# Substitutions in a nanobody against a Halostagnicola DUF2267 protein

The target is a DUF2267 domain-containing protein from Halostagnicola.

Target sequence: MERDEFYQTVEQRAELADREDAVDATRAVVRTLGEQLETDDAQRLHGELPEGIGDELTEGSDDERLSGEEFNQRIEKRATRVDTGDAETVAVAVVTTLLEHVDETERERLLERLEAFGYDELLEDIEAIDAG

Starting nanobody, numbered sequentially along the chain: EVQLVESGGGLVQAGESLRLSCAASGSDLLIIFMGWYRQPPGKQREGVAAILISGETLYAESVKGRFAISKANAKNTVYLQMNSLRPEDTAVYYCKVLLLFNSYWGQGTQVTVSS

Co-folded model of the target and the binder:
């Protein structure tokens, strides 16, 4: 999938007004996603992505642990053209498009990493099962 | 938004089996957790089983070896195979899915196991 097709898919999935909104949304989401990744993981995914998009992924990699709310809030703060009320829709659109673009091995690695985004709620659910 | 449709509940005799299903519908779902909870009569809701995005499964101690959770990723559907049912398994069973930012509950399906 080429860069232009990536943006077009995001534009359609998030029902954005134009290409510039899709570019803005993609940069905001990919930058925030990259901050959740270790440098090595971000570099591997960079190789699977269109050049401009992959650069955003690696630029801020820091292996941070964010709640889903913090993830969403960072996207809202970084997006300059997208309504802040749509951050979840935008994040789902961009991450889904990214997952379709990478090969099966990297897709599985990223999916495993995404489990950490809801860490507190996920831990609560795991504990609820163990206690029952 | 996400909609969950649960099915498969019913009335059975002790020792019999039921299979529950829960289908999540919506576009572009990133489901990291799908689980089953139950609320027995007069008791609080308790966890039963879950399957993670990785494929890892979790079970409450009371159902290990009798219940099996599985999923069909292409359909965003989770299944709970309930074998060797006991009267104490009688409950309203609820599906829960955890997305990247939100979680959702199903409406519940009644399972009644008579002795």
């Amino acid at each position: 999938m080429e860069r232009d097709e990536f943006y077009q898919t995001v534009e359609q999935r998030a029902e954005l007004a134009d290409r510039e909104d899709a570019v803005d949304a993609t940069r905001a989401v990919v930058r925030t996603l990259g901050e959740q990744l270790e440098t090595d993981d971000a570099q591997r995914l960079h190789g699977e992505l269109p050049e401009g998009i992959g650069d955003e992924l690696t630029e801020g990699s820091d292996d941070e642990r964010l709640s889903g709310e913090e993830f969403n809030q960072r996207i809202e703060k970084r997006a300059t053209r997208v309504d802040t009320g749509d951050a979840e829709t935008v994040a789902v659109a961009v991450v889904t498009t990214l997952l379709e673009h990478v090969d099966e091995t990297e897709r599985e690695r990223l999916l495993e990493r995404l489990e950490a985004f809801g860490y507190d709620e996920l831990l609560e659910d795991i504990e609820a099962i163990d206690a029952g | 938004e996400v909609q969950l449709v649960e099915s498969g509940g019913g009335l059975v005799q002790a020792g019999e089996s039921l299979r529950l299903s829960c289908a999540a519908s919506g576009s572009d779902l990133l489901i990291i957790f799908m689980g089953w909870y139950r609320q027995p009569p007069g008791k609080q809701r308790e966890g039963v089983a879950a399957i993670l995005i990785s494929g890892e499964t979790l079970y409450a101690e009371s159902v290990k070896g009798r219940f099996a959770i599985s999923k069909a990723n292409a359909k965003n559907t989770v299944y709970l195979q309930m074998n060797s049912l006991r009267p104490e398994d009688t409950a309203v069973y609820y599906c829960k899915v955890l997305l990247l930012f939100n979680s959702y509950w199903g409406q519940g399906t009644q399972v009644t196991v008579s002795s």

Every structure and outcome we discuss is a computed prediction, with no measurement behind it.

## L52->T, I53->V and L98->R

We begin with L52->T and I53->V in the binder's CDR2 and L98->R in CDR3, and predicted binding is stronger. Where L52 only grazed target E115, threonine hydrogen-bonds to it. V53 keeps a backbone hydrogen bond to that glutamate. R98 trades leucine's packing for a salt bridge to target E121 and a hydrogen bond to the F117 backbone. Polar partners plausibly suit this acidic surface, though we cannot credit any one substitution. This variant becomes the reference, our best design so far.

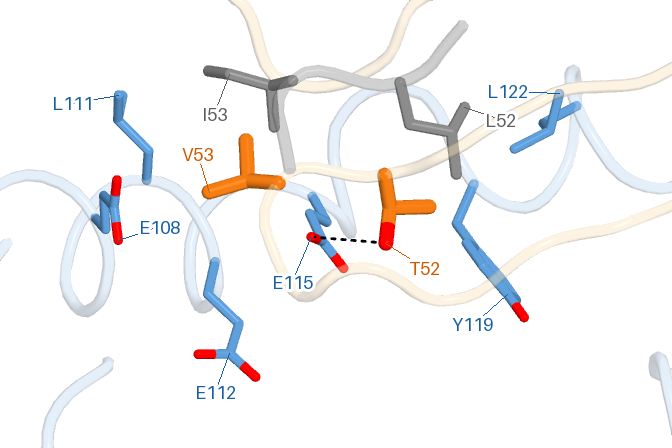
I53->V and L52->T near target L111, E112 and E115, with old side chains gray, new ones orange and target residues blue. Only one of the repeated predictions is pictured each time, with dashes for its possible hydrogen bonds; the text counts only contacts that most of the models share.

## S54->N, R98->P and L100->E

With S54->N, R98->P and L100->E, predicted affinity decreases sharply. No reliable complex emerges, so we reason from the old contacts. Proline cannot reproduce arginine's salt bridge, and glutamate brings charge to where L100 lay against target L114 and F117. Either could hurt, as could N54.

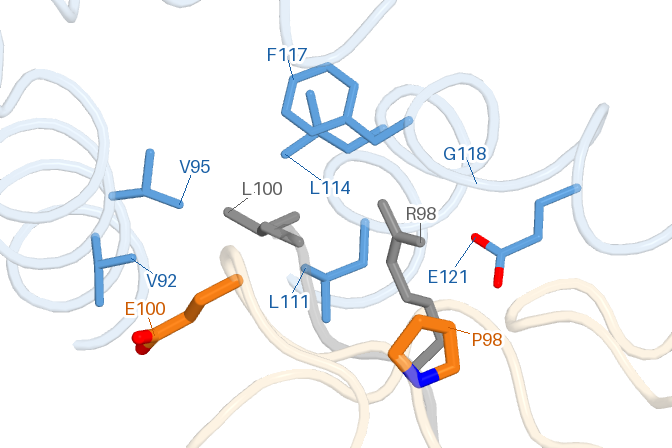
L100->E and R98->P laid onto the reference pose, near target L114, F117 and E121.

## S54->V

On its own, S54->V is predicted to be severely damaging. Serine touched target E112 and made a backbone hydrogen bond to E115; with valine, the binder cannot be placed with confidence. Branching next to the backbone may suit this loop poorly, but that is an inference.

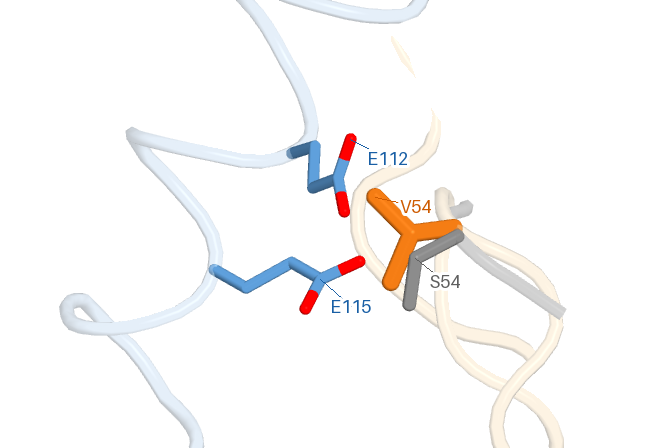
S54->V laid onto the reference pose, beside target E112 and E115.

## F33->E

Next comes F33->E in CDR1, and the modelled interaction gets much weaker. The ring rested on target G118 and L122, and the variant has no dependable pose. A carboxylate is probably unwelcome against a nonpolar patch on an already acidic protein.

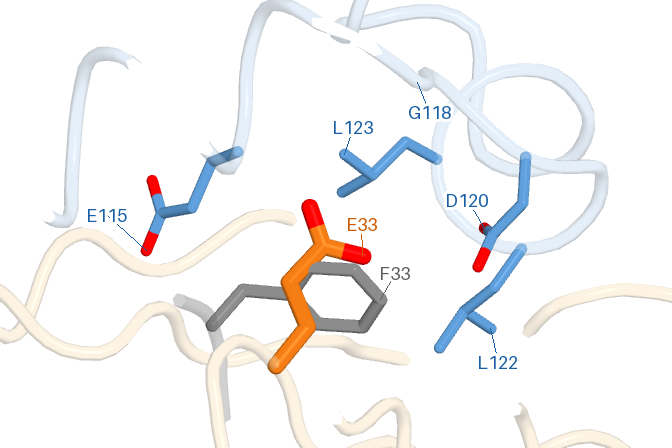
F33->E with target G118, D120 and L122.

## I32->L, S54->I and F101->W

Combining I32->L, S54->I and F101->W is predicted to impair binding. Residue 32 moves from target E115 to L114, and I54 still touches E112 but loses the backbone bond to E115. Tryptophan reaches target F71 while giving up phenylalanine's contacts with N72, E88, V92 and F117. Any of these losses could matter, and the reference stands.

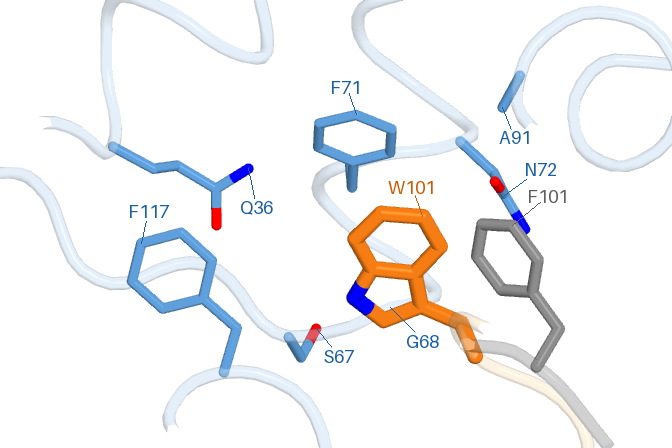
F101->W among target G68, F71, A91 and F117.

## L99->V

Predicted affinity increases with L99->V in CDR3. Leucine had no lasting contact, and valine only brushes target V92, so the effect may be indirect. Elsewhere, binder L30 exchanges target V92 for L99, and binder L58 picks up target Y119. We carry V99 forward.

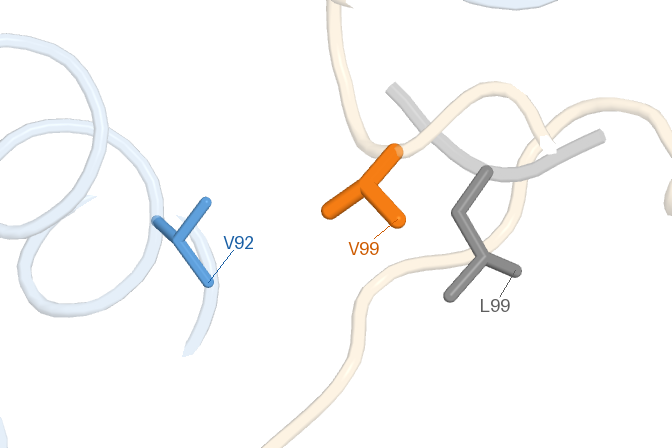
L99->V beside target V92.

## D28->S, S54->Y and E56->V

After D28->S, S54->Y and E56->V, predicted binding is far weaker. In the reference, D28 forms a salt bridge with target R13, while S54 and E56 hydrogen-bond to target E115 and Y119, respectively. The variant's placement is too uncertain to show which change matters.

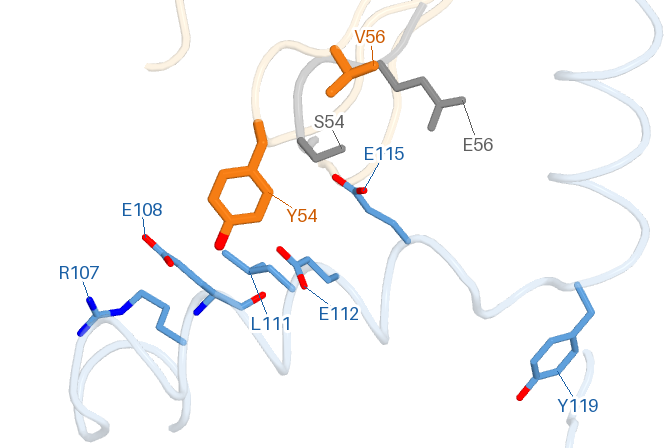
S54->Y and E56->V near target E112, E115 and Y119.

## L30->F, A50->Y and L100->Y

Together, L30->F, A50->Y and L100->Y are predicted to impair binding greatly. The old side chains all met nonpolar surface: L30 at target V95 and L99, A50 at target L122, and L100 at target A91, V95 and L114. No trustworthy pose remains, perhaps because the rings crowd these sites.

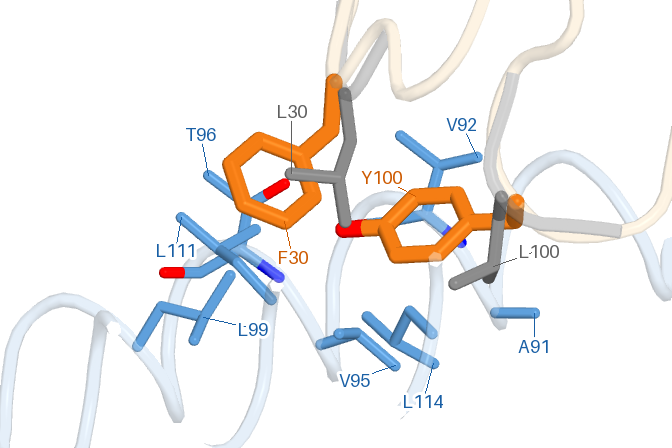
L100->Y and L30->F laid onto the reference pose, near target V95, L99 and L114.

## F33->I

Now we try F33->I, and the modelled interaction gets stronger. Isoleucine keeps the contact with target L122 and sheds those with E115 and G118. Recall glutamate at this position: the comparison suggests that a compact hydrophobic side chain fits best, even though it touches less. I33 joins the reference.

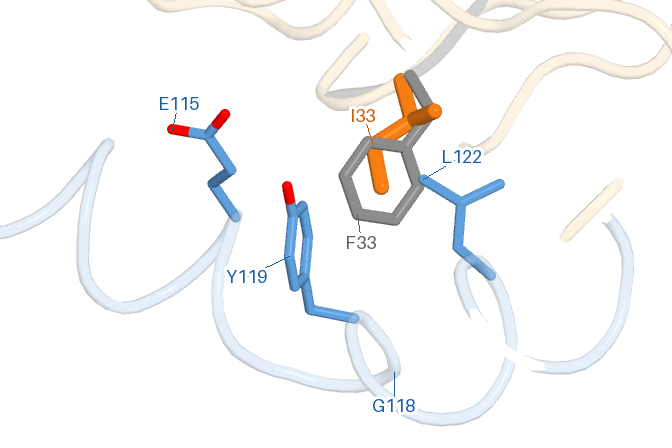
F33->I with target E115, G118 and L122.

## T57->I

T57->I in CDR2 is predicted to be tolerated, with essentially no change. Neither side chain makes a persistent contact with the target, which probably explains the indifference. The reference keeps threonine.

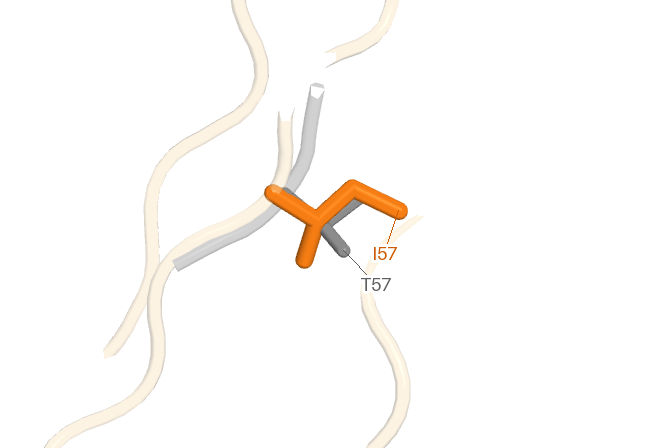
T57->I, with no target residue near enough to draw.

## D28->A, S54->L and T57->I

When D28->A and S54->L accompany T57->I, predicted affinity increases. A28 gives up the salt bridge to target R13 and touches V92 instead. L54 lies across target L111, E112 and E115, with a backbone hydrogen bond to E115 in place of serine's side-chain bond. I57 stays clear of the target. Leucine's broader packing is an attractive explanation, but it is not tested alone. All three substitutions enter the reference.

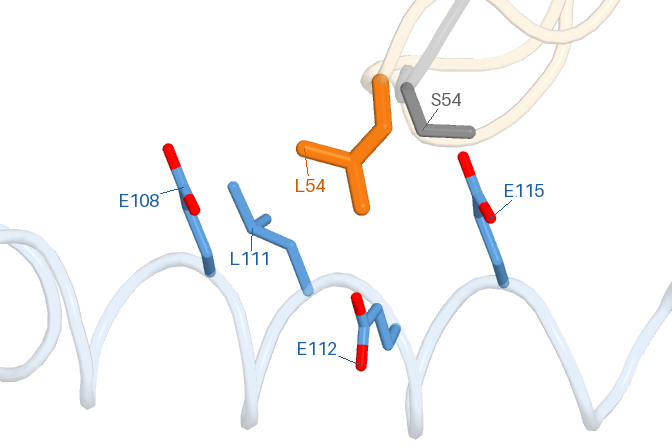
S54->L beside target L111, E112 and E115.

## N102->G

For N102->G in CDR3, predicted binding is much weaker. Asparagine sat against target G68 and E88, and glycine holds neither. Binder R98 also loses its hydrogen bond to the backbone of target L114, though it gains a salt bridge to E121. Glycine's flexibility may unsettle the loop, and we keep N102.

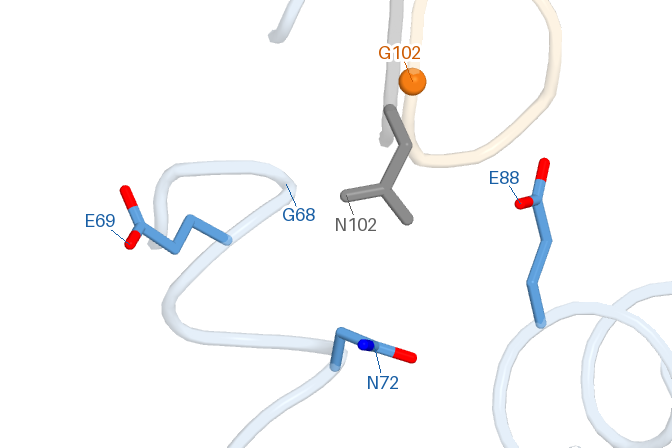
N102->G with target G68, N72 and E88.

## F101->G

Next door, F101->G is predicted to be highly damaging. The ring nestled among target Q36, F71, L114 and F117, whereas glycine only skims G68, E69, N72 and E88. Binder L58 and R98 lose packing too. We can infer that the ring acts as a hydrophobic anchor.

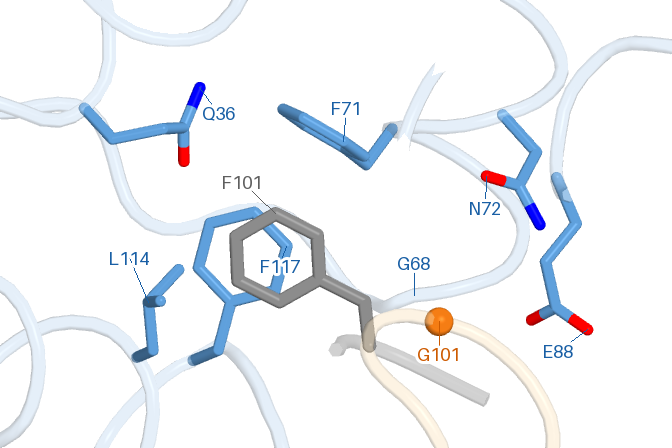
F101->G among target Q36, F71, L114 and F117.

## L29->V, L54->F and R98->K

With L29->V, L54->F and R98->K, the modelled interaction gets far weaker. V29 settles against target T96. F54 keeps leucine's neighbours but loses the backbone bond to target E115, and binder V53 loses its packing. Lysine pairs with target E121 but lacks arginine's contacts with F117 and the L114 backbone. The lost hydrogen bonds may matter, though the effects cannot be separated.

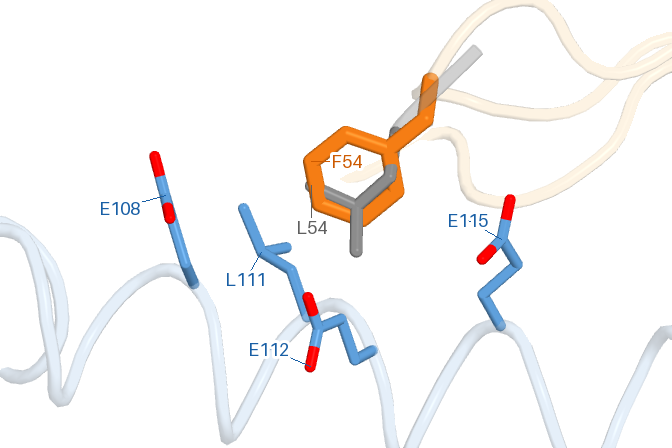
L54->F beside target L111, E112 and E115.

## V53->P

V53->P makes predicted affinity decrease steeply. Valine touched target L111 and E115, and proline retains only E115. Losing the hydrophobic contact is a likely cost, and proline may also constrain CDR2 unfavorably.

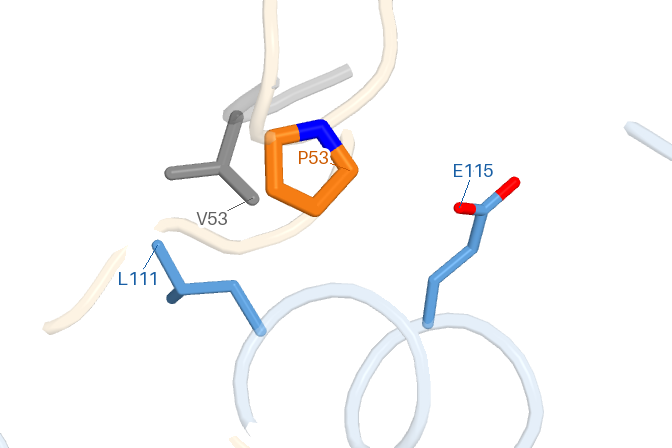
V53->P with target L111 and E115.

## I32->V

Trimming one carbon with I32->V is predicted to impair binding. Valine still reaches target E115 but no longer L114. Binder R98 also lets go of target L114 and F117, and new salt bridges from binder K96 to target E121 and D125 apparently do not compensate. I32 stays.

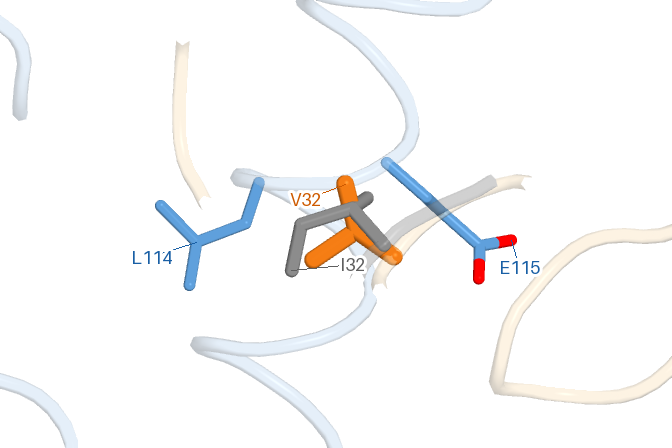
I32->V beside target L114 and E115.

## The resulting design and the target's preferences

The best design overall carries D28->A, F33->I, L52->T, I53->V, S54->L, T57->I, L98->R and L99->V. Its predicted binding is far stronger than at the start, and its interface is modelled with confidence.

Final sequence: EVQLVESGGGLVQAGESLRLSCAASGSALLIIIMGWYRQPPGKQREGVAAITVLGEILYAESVKGRFAISKANAKNTVYLQMNSLRPEDTAVYYCKVRVLFNSYWGQGTQVTVSS

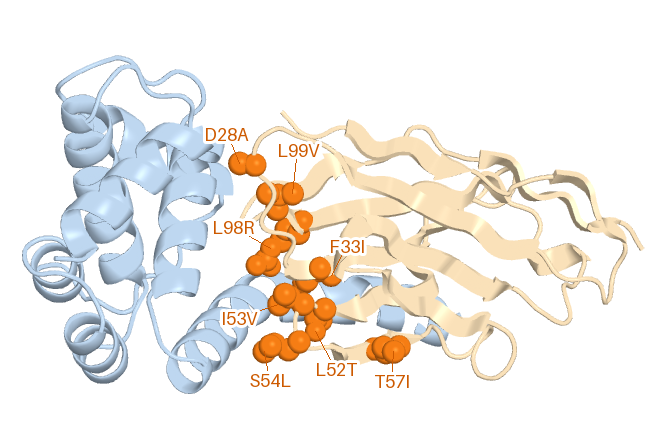
The whole final complex, with the target pale blue, the binder pale orange and side chains that differ from the start as orange spheres.

So what do the predictions favor? First, they favor well-sized hydrophobic side chains against the target's helices. Single substitutions support F101 against target F71, L114 and F117, I32 against target L114, I33 against target L122, and V53 against target L111. They also support V99 and N102 in CDR3. Leucines at binder positions 30, 54 and 100 fit this picture, although their evidence comes from combined changes.

Second, they appear to favor well-placed hydrogen bonds: from T52 and the backbone of residue 54 to target E115, and from R98 to the backbone of target L114. Extra salt bridges do not guarantee stronger predicted binding.

Finally, the predictions argue against glycine at binder positions 101 and 102, proline at 53, glutamate at 33, and valine at 32 or 54. Less certainly, they also discourage aromatic rings at 30, 50, 54 and 100.